Scientist: The target is the Bacterial toxin 27 domain-containing protein from Actinoplanes.

Target sequence: MTRTLRGIGDFGTVDVCAFVSGGEPDHETVAYLRSGTPFVWSTSLSPCLLCGRRTSTAVLTDGERYVWPESLIHYVGEHGVRLPVSLRGTPGPVDADRFAEGLLTTGEVTIDDDWWSAQRRDAVRHLPGCPRSPVRCSWQLPRNADIWVDGVWPGDVATMARLRRLFGAAWPFSELHARIADQPFRVAVNGDPVALNRESGLRDHLFYGAPGALLPVTTDV

Starting minibinder: MKELEIIIKQGKRILRVRMIKMPDHYILLVEEDGELIKAVKIPPPKSYKSAVQVLLEVKKVLN

Modelled complex:
Amino acid sequence: MTRTLRGIGDFGTVDVCAFVSGGEPDHETVAYLRSGTPFVWSTSLSPCLLCGRRTSTAVLTDGERYVWPESLIHYVGEHGVRLPVSLRGTPGPVDADRFAEGLLTTGEVTIDDDWWSAQRRDAVRHLPGCPRSPVRCSWQLPRNADIWVDGVWPGDVATMARLRRLFGAAWPFSELHARIADQPFRVAVNGDPVALNRESGLRDHLFYGAPGALLPVTTDV
Amino acid sequence: MKELEIIIKQGKRILRVRMIKMPDHYILLVEEDGELIKAVKIPPPKSYKSAVQVLLEVKKVLN
Repeated sequence: MTRTLRGIGDFGTVDVCAFVSGGEPDHETVAYLRSGTPFVWSTSLSPCLLCGRRTSTAVLTDGERYVWPESLIHYVGEHGVRLPVSLRGTPGPVDADRFAEGLLTTGEVTIDDDWWSAQRRDAVRHLPGCPRSPVRCSWQLPRNADIWVDGVWPGDVATMARLRRLFGAAWPFSELHARIADQPFRVAVNGDPVALNRESGLRDHLFYGAPGALLPVTTDV
Repeated sequence: MKELEIIIKQGKRILRVRMIKMPDHYILLVEEDGELIKAVKIPPPKSYKSAVQVLLEVKKVLN
């Protein structure tokens, strides 16, 4: 006999902003979700869309009805997400090894991910960080990109000194002056725009990406 | 470039699964104890990236 559980809480294809209620977080749902049994772990972590916080990487189950990413606990508890299902009480204990065997080997367990996709709806408004929001947030910046400099005044010795300290202490100032005359110029391969966003004063001169498509390191949030 | 990796435990057995994006398909790699035991070309999954989606593709491949 096959048990079918619903996958819930994947905000990659479902707009999380449509589920934010603005009221007090649903603490009963948080307690339920926290009580799930982990059975799969991801080493590739997608940070929270709404705040950039990195959460635990587990996938949890109640063994009977639902499977959810552990990040859903964060969305419900920290962002006031309200699920289209009622989760109350505490799940019974689940043998994670037997559950995984039922799913992958014996076929006793299957997961329906189409139900969750069918719950998508249009948001009334889009929060900062939501993909449809015009507000650029620091946690949306890539962790690895080419870094470029633009907009430095030729006489701004303080900014040049900061650039040398941060990207290349070996640059002679004459080379830096020449590069500033030919802005934008690349200062790093595989740089970290998230870290550079914290460089107050300097970040307004920093960009990432490729020529003709540079994006500012500075964000609205 | 974009890659999703999950760890699945089945008792003492540990599976490491990677889903690697290619221009027009994905490659699913299943390793056990550092040894590649399955490598399969798959069509793009329905959702962009989630551990559940990788898990569902692994289920199809291991059947």

All structures and binding outcomes here are computed predictions, not measurements.

What happens with the binder mutations E5Q, in the first strand, and L56V and V58I, in the helix?

Colleague: The starting design has no reliable placement on the target, so the old residues have no assignable contacts. Predicted affinity falls. The variant is just as hard to place, leaving no structural explanation, and the starting design remains the current lead.

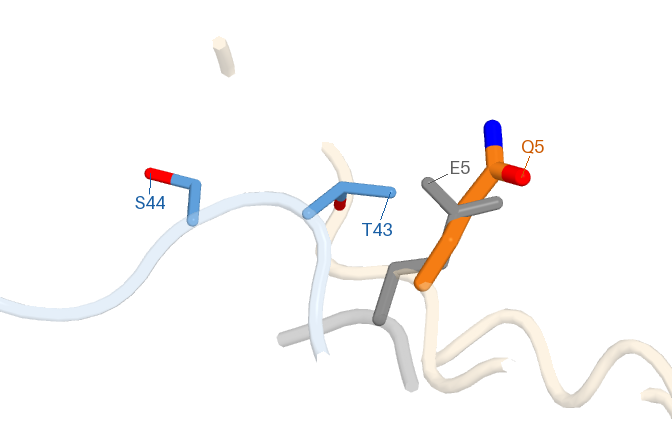
Binder mutation E5Q with target T43 and S44; close-ups show old side chains in gray, new ones in orange and target residues in blue. Here and below, any dashes link polar atoms that lie close in one sampled model; the description keeps to bonds found in a majority of the models.

Scientist: What about A51P and K59N, both in the helix?

Colleague: Again, neither old residue has known partners. Predicted affinity rises sharply, making this the current lead. A defined pose appears: P51 rests against target S42 and V59, while binder N59 hydrogen-bonds to the backbone of target L103 and I111 and packs against L103 and T110. Proline may stabilize the helix's start, and asparagine's short amide suits exposed backbone, but their contributions cannot be separated.

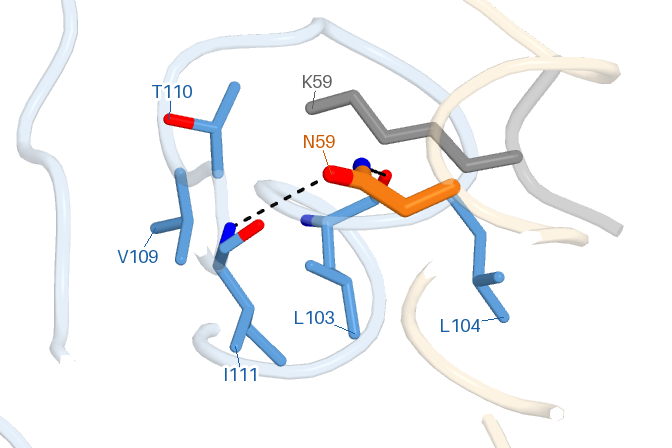
K59N with target L103, L104, V109, T110 and I111.

Scientist: And P51M with N63D?

Colleague: P51 sits on target S42 and V59, and the terminal N63 hydrogen-bonds to the backbone of target L103 and G107. The variant is far less likely to bind, by the model, and has no dependable pose. Methionine may fit poorly where compact proline sat, and aspartate's side chain cannot donate hydrogen bonds to backbone carbonyls.

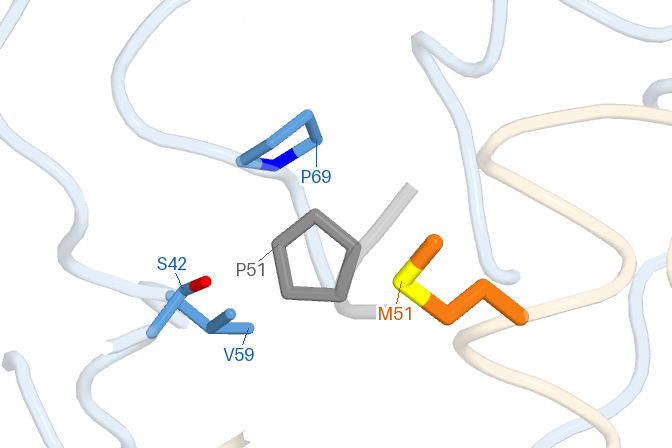
P51M overlaid on the earlier pose, with target S42, V59 and P69.

Scientist: How do L4R and L62E fare?

Colleague: L4, in the first strand, only grazes target S42 and S44, while L62, in the helix, leans on target L104. Predicted binding is greatly reduced, and the placement becomes uncertain. Putting a charged glutamate against that hydrophobic leucine is a plausible cost, though arginine could contribute too.

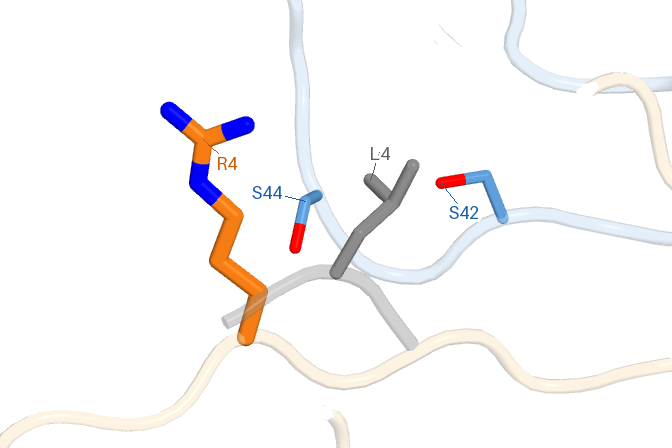
L4R overlaid on the earlier pose, with target S42 and S44.

Scientist: Suppose we combine E5Q, S47K, S50N and L55T.

Colleague: E5 hydrogen-bonds with target S42 and T43, and the loop serines both contact target D10, S47 through a hydrogen bond. L55 nestles among target F39, V40, L103 and I111. This comes out far behind in the prediction, with no trustworthy pose. I suspect L55T, since small, polar threonine would fill that hydrophobic patch poorly, but it is not tested alone.

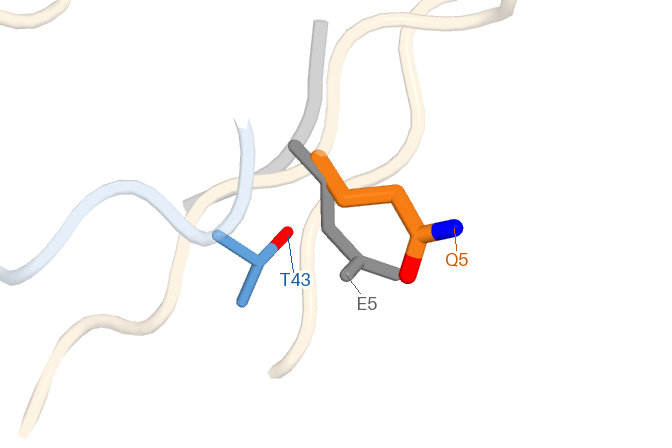
E5Q overlaid on the earlier pose, with target T43.

Scientist: What do S47N, S50K and N59R do?

Colleague: The serines meet target D10, and N59 bonds to the backbone of target L103 and I111. Predicted affinity falls steeply. K50 gains salt bridges to target D10 and D113, but N47 has no lasting contact. R59 bonds to target L103 and V109 instead, and binder E5 loses its bond to target S42. The longer arginine may disturb the fit, and the new salt bridges apparently cannot compensate.

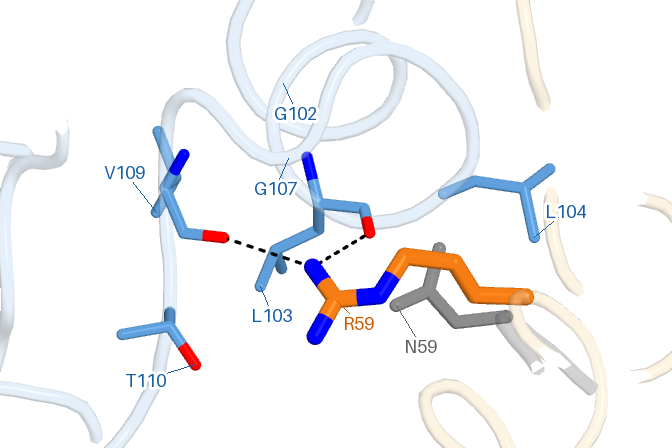
N59R with the old binder overlaid, showing target L103, L104, V109 and T110.

Scientist: What about Q10G, P51L and L56F?

Colleague: Binder Q10, in the first strand, lies against target A100 and E101 and hydrogen-bonds to T105. P51 touches target S42 and V59, and L56 covers target I111, D112 and D113. Predicted binding is much reduced. Glycine makes only glancing contacts. L51 and F56 keep most of those partners, but the binder shifts and E5 loses its hydrogen bonds to target S42 and T43. The added bulk may pry the strand out of position.

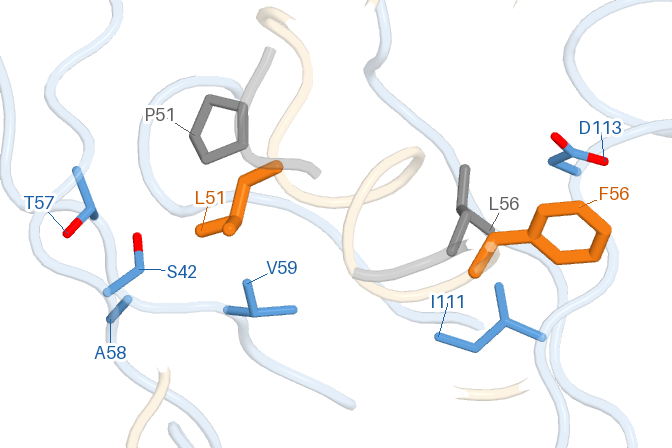
L56F and P51L with the old binder overlaid, showing target S42, V59, I111 and D113.

Scientist: And R13K, K46D, N59K and N63R together?

Colleague: R13, in the second strand, hydrogen-bonds to target T105, and loop residue K46 forms salt bridges with target D113 and D114. Both asparagines bond to target backbone. By the model, binding is much less likely. The pose moves, and K13, D46 and R63 hold no stable contacts, although K59 still reaches the backbone of target L103 and V109. Reversing the charge beside two target aspartates probably hurts.

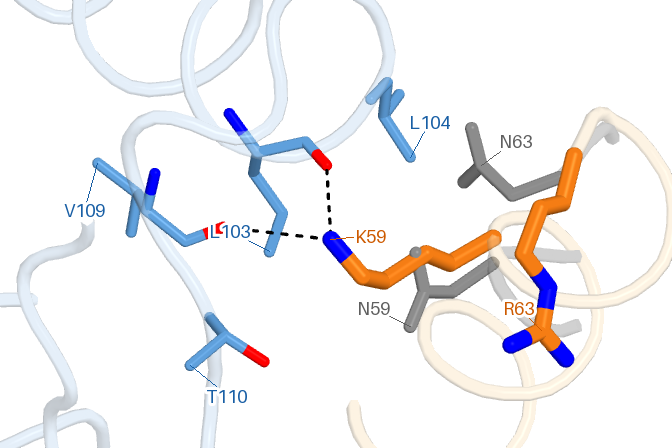
N59K and N63R with the old binder overlaid, showing target L103, L104, V109 and T110.

Scientist: What comes of L4Q, I8V, L15F and V58A?

Colleague: L4 skims target S42 and S44. I8, in the first strand, packs against target V40 and L104, while L15, in the second, and V58 just brush L104. Predicted binding is improved, and this becomes the current lead. V8 keeps both partners, Q4 and A58 stay marginal, and F15 now packs against target L104, though R13 loses its hydrogen bond to target T105. The aromatic ring may cover that leucine better, with smaller neighbors making room.

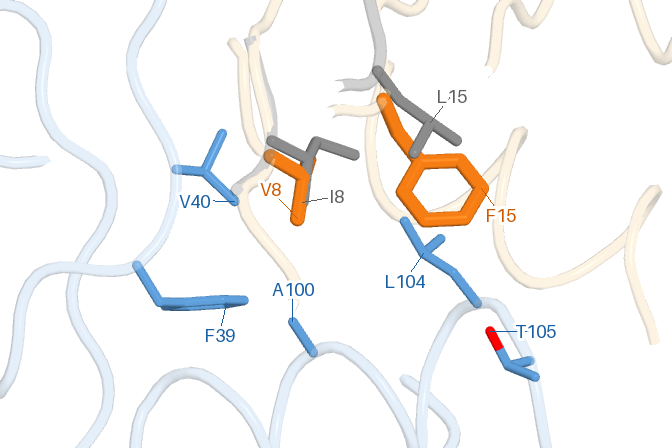
I8V and L15F with target F39, V40, A100, L104 and T105.

Scientist: How about E3P, V8S, F15L and K46V?

Colleague: E3 hardly reaches target S44. V8 and F15 share target L104, V8 also meets V40, and K46 pairs with target D113 and D114. Predicted affinity drops a long way. P3 gains a backbone hydrogen bond to target S44 and L15 still meets L104, but S8 makes only faint contacts and V46 none that persist. Losing both hydrophobic packing and salt bridges is the likely cause.

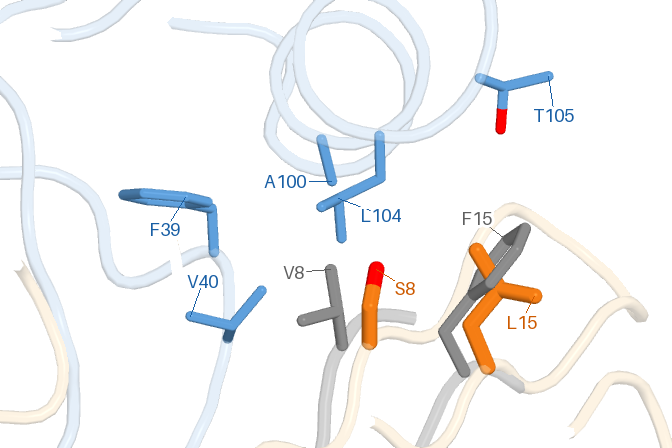
V8S and F15L with target F39, V40, A100, L104 and T105.

Scientist: And F15L with I20P and N59V?

Colleague: F15 contacts target L104, and I20, in the second strand, is off the interface. In the current lead, N59 bonds to the backbone of target L103, V109 and I111. The variant comes out behind in the prediction. The binder shifts, L15 and P20 have no regular partners, and V59 merely packs against target L104. Valine cannot replace the amide's hydrogen bonds, and proline may also disrupt the strand.

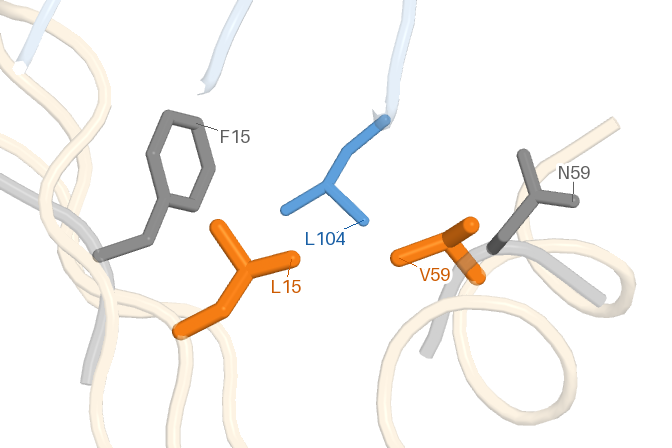
N59V and F15L with the old binder overlaid, showing target L104.

Scientist: What happens with Q4T, V8F, K46S and S50T?

Colleague: Q4 lightly touches target S42, S44 and S46, and V8 sits between target V40 and L104. K46 and S50 face the target's aspartates. Predicted binding is sharply reduced. F8 keeps only target L104, T4 and T50 make slight contact, and binder S46 loses the salt bridges. The pose shifts, breaking hydrogen bonds from binder Q10 and G11 to target T105 and D97. Phenylalanine may be too large here.

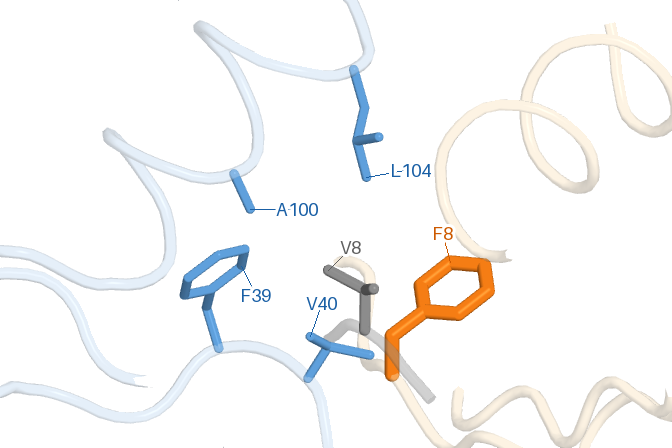
V8F with target F39, V40, A100 and L104.

Scientist: What of Q4D, E5D, I7A and A58V?

Colleague: Q4 and A58 are peripheral, but E5 and I7 pair backbone to backbone with target T43 and W41, and both pack against T43. Predicted affinity falls heavily, and no convincing pose remains. Aspartate and alanine still have the backbone groups, but they favor strands less and offer less packing, which could undo the pairing.

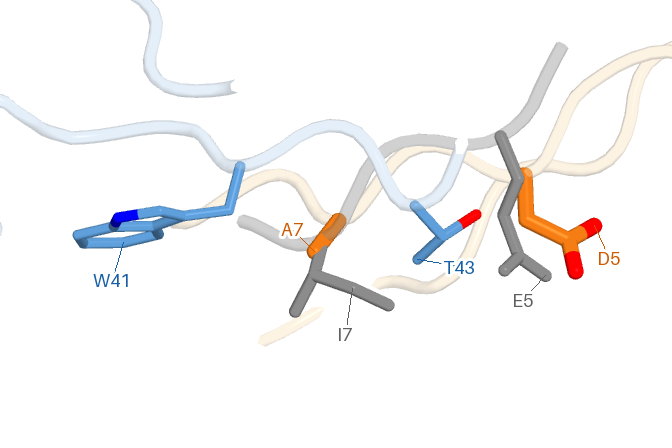
E5D and I7A overlaid on the earlier pose, with target W41 and T43.

Scientist: And K2E, R13K and Y48F?

Colleague: K2, in the first strand, and Y48, in a loop, have no consistent target partners, and R13 now only brushes target T105. This comes out ahead in the prediction and becomes the current lead. None of the new residues contacts the target steadily, so contacts do not explain the gain.

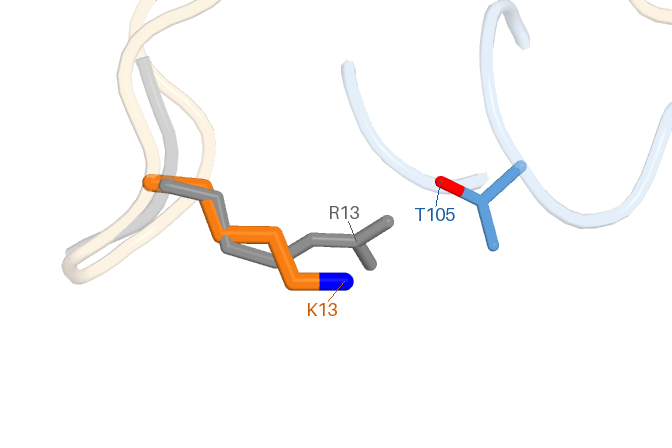
R13K with target T105.

Scientist: What about E3D, K46D, L55P and N59S?

Colleague: E3 grazes target S44, K46 pairs with target D113 and D114, L55 fills the hydrophobic patch around target F39, and N59 bonds to target backbone. The model makes binding far less likely, with no reliable pose. Proline within the helix probably distorts it, aspartate would repel the target's acids, and serine may be too short.

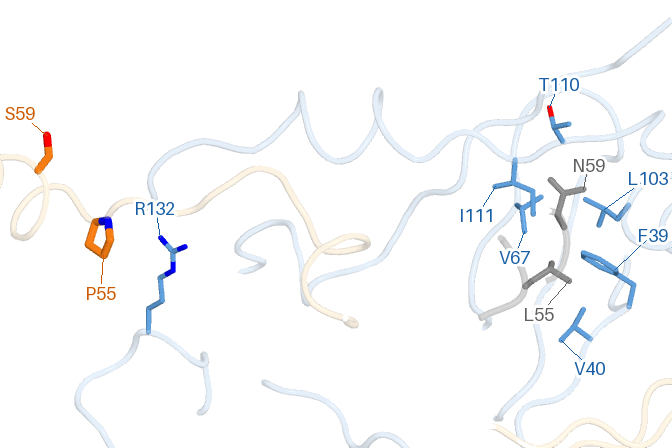
L55P and N59S overlaid on the earlier pose, with target F39, V40, L103, T110 and I111.

Scientist: Which design is best overall?

Colleague: The one carrying K2E, L4Q, I8V, R13K, L15F, Y48F, A51P, V58A and K59N. It is far ahead of the start in the prediction, with a confidently modelled interface.

Final sequence: MEEQEIIVKQGKKIFRVRMIKMPDHYILLVEEDGELIKAVKIPPPKSFKSPVQVLLEANKVLN

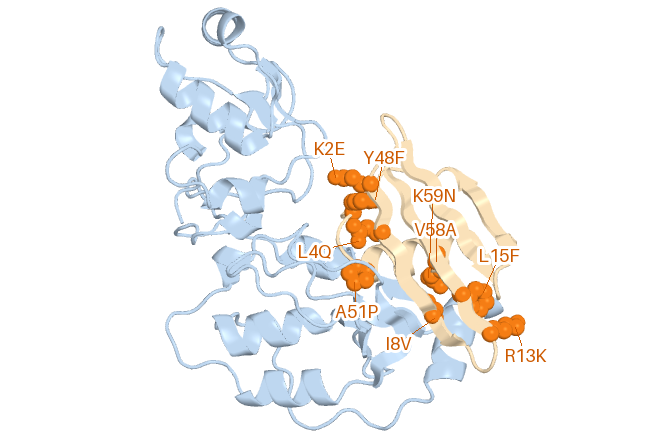
The final complex, with the target pale blue, the binder pale orange and side chains differing from the start as orange spheres.

Scientist: So what does this target want from a binder?

Colleague: Every variant changes several positions, so individual preferences are inferred. The predictions favor a strand that pairs with target W41 and T43 through binder I7 and E5. They favor hydrophobic cover for target F39, V40, L103, L104 and I111, shared among binder I6, V8, F15, L55, L56 and L62, with compact P51 and V52 against target V59.

Around that core, they favor amides at binder 59 and 63 for the target's backbone and at 10 for target T105, a positive charge at 46 for target D113 and D114, and serines at 47 and 50 by target D10. They disfavor polar residues at 8, 55 or 62, an aromatic ring at 8, bulk at 51, loss of the charge at 46, and mutations that weaken the pairing strand or break the helix.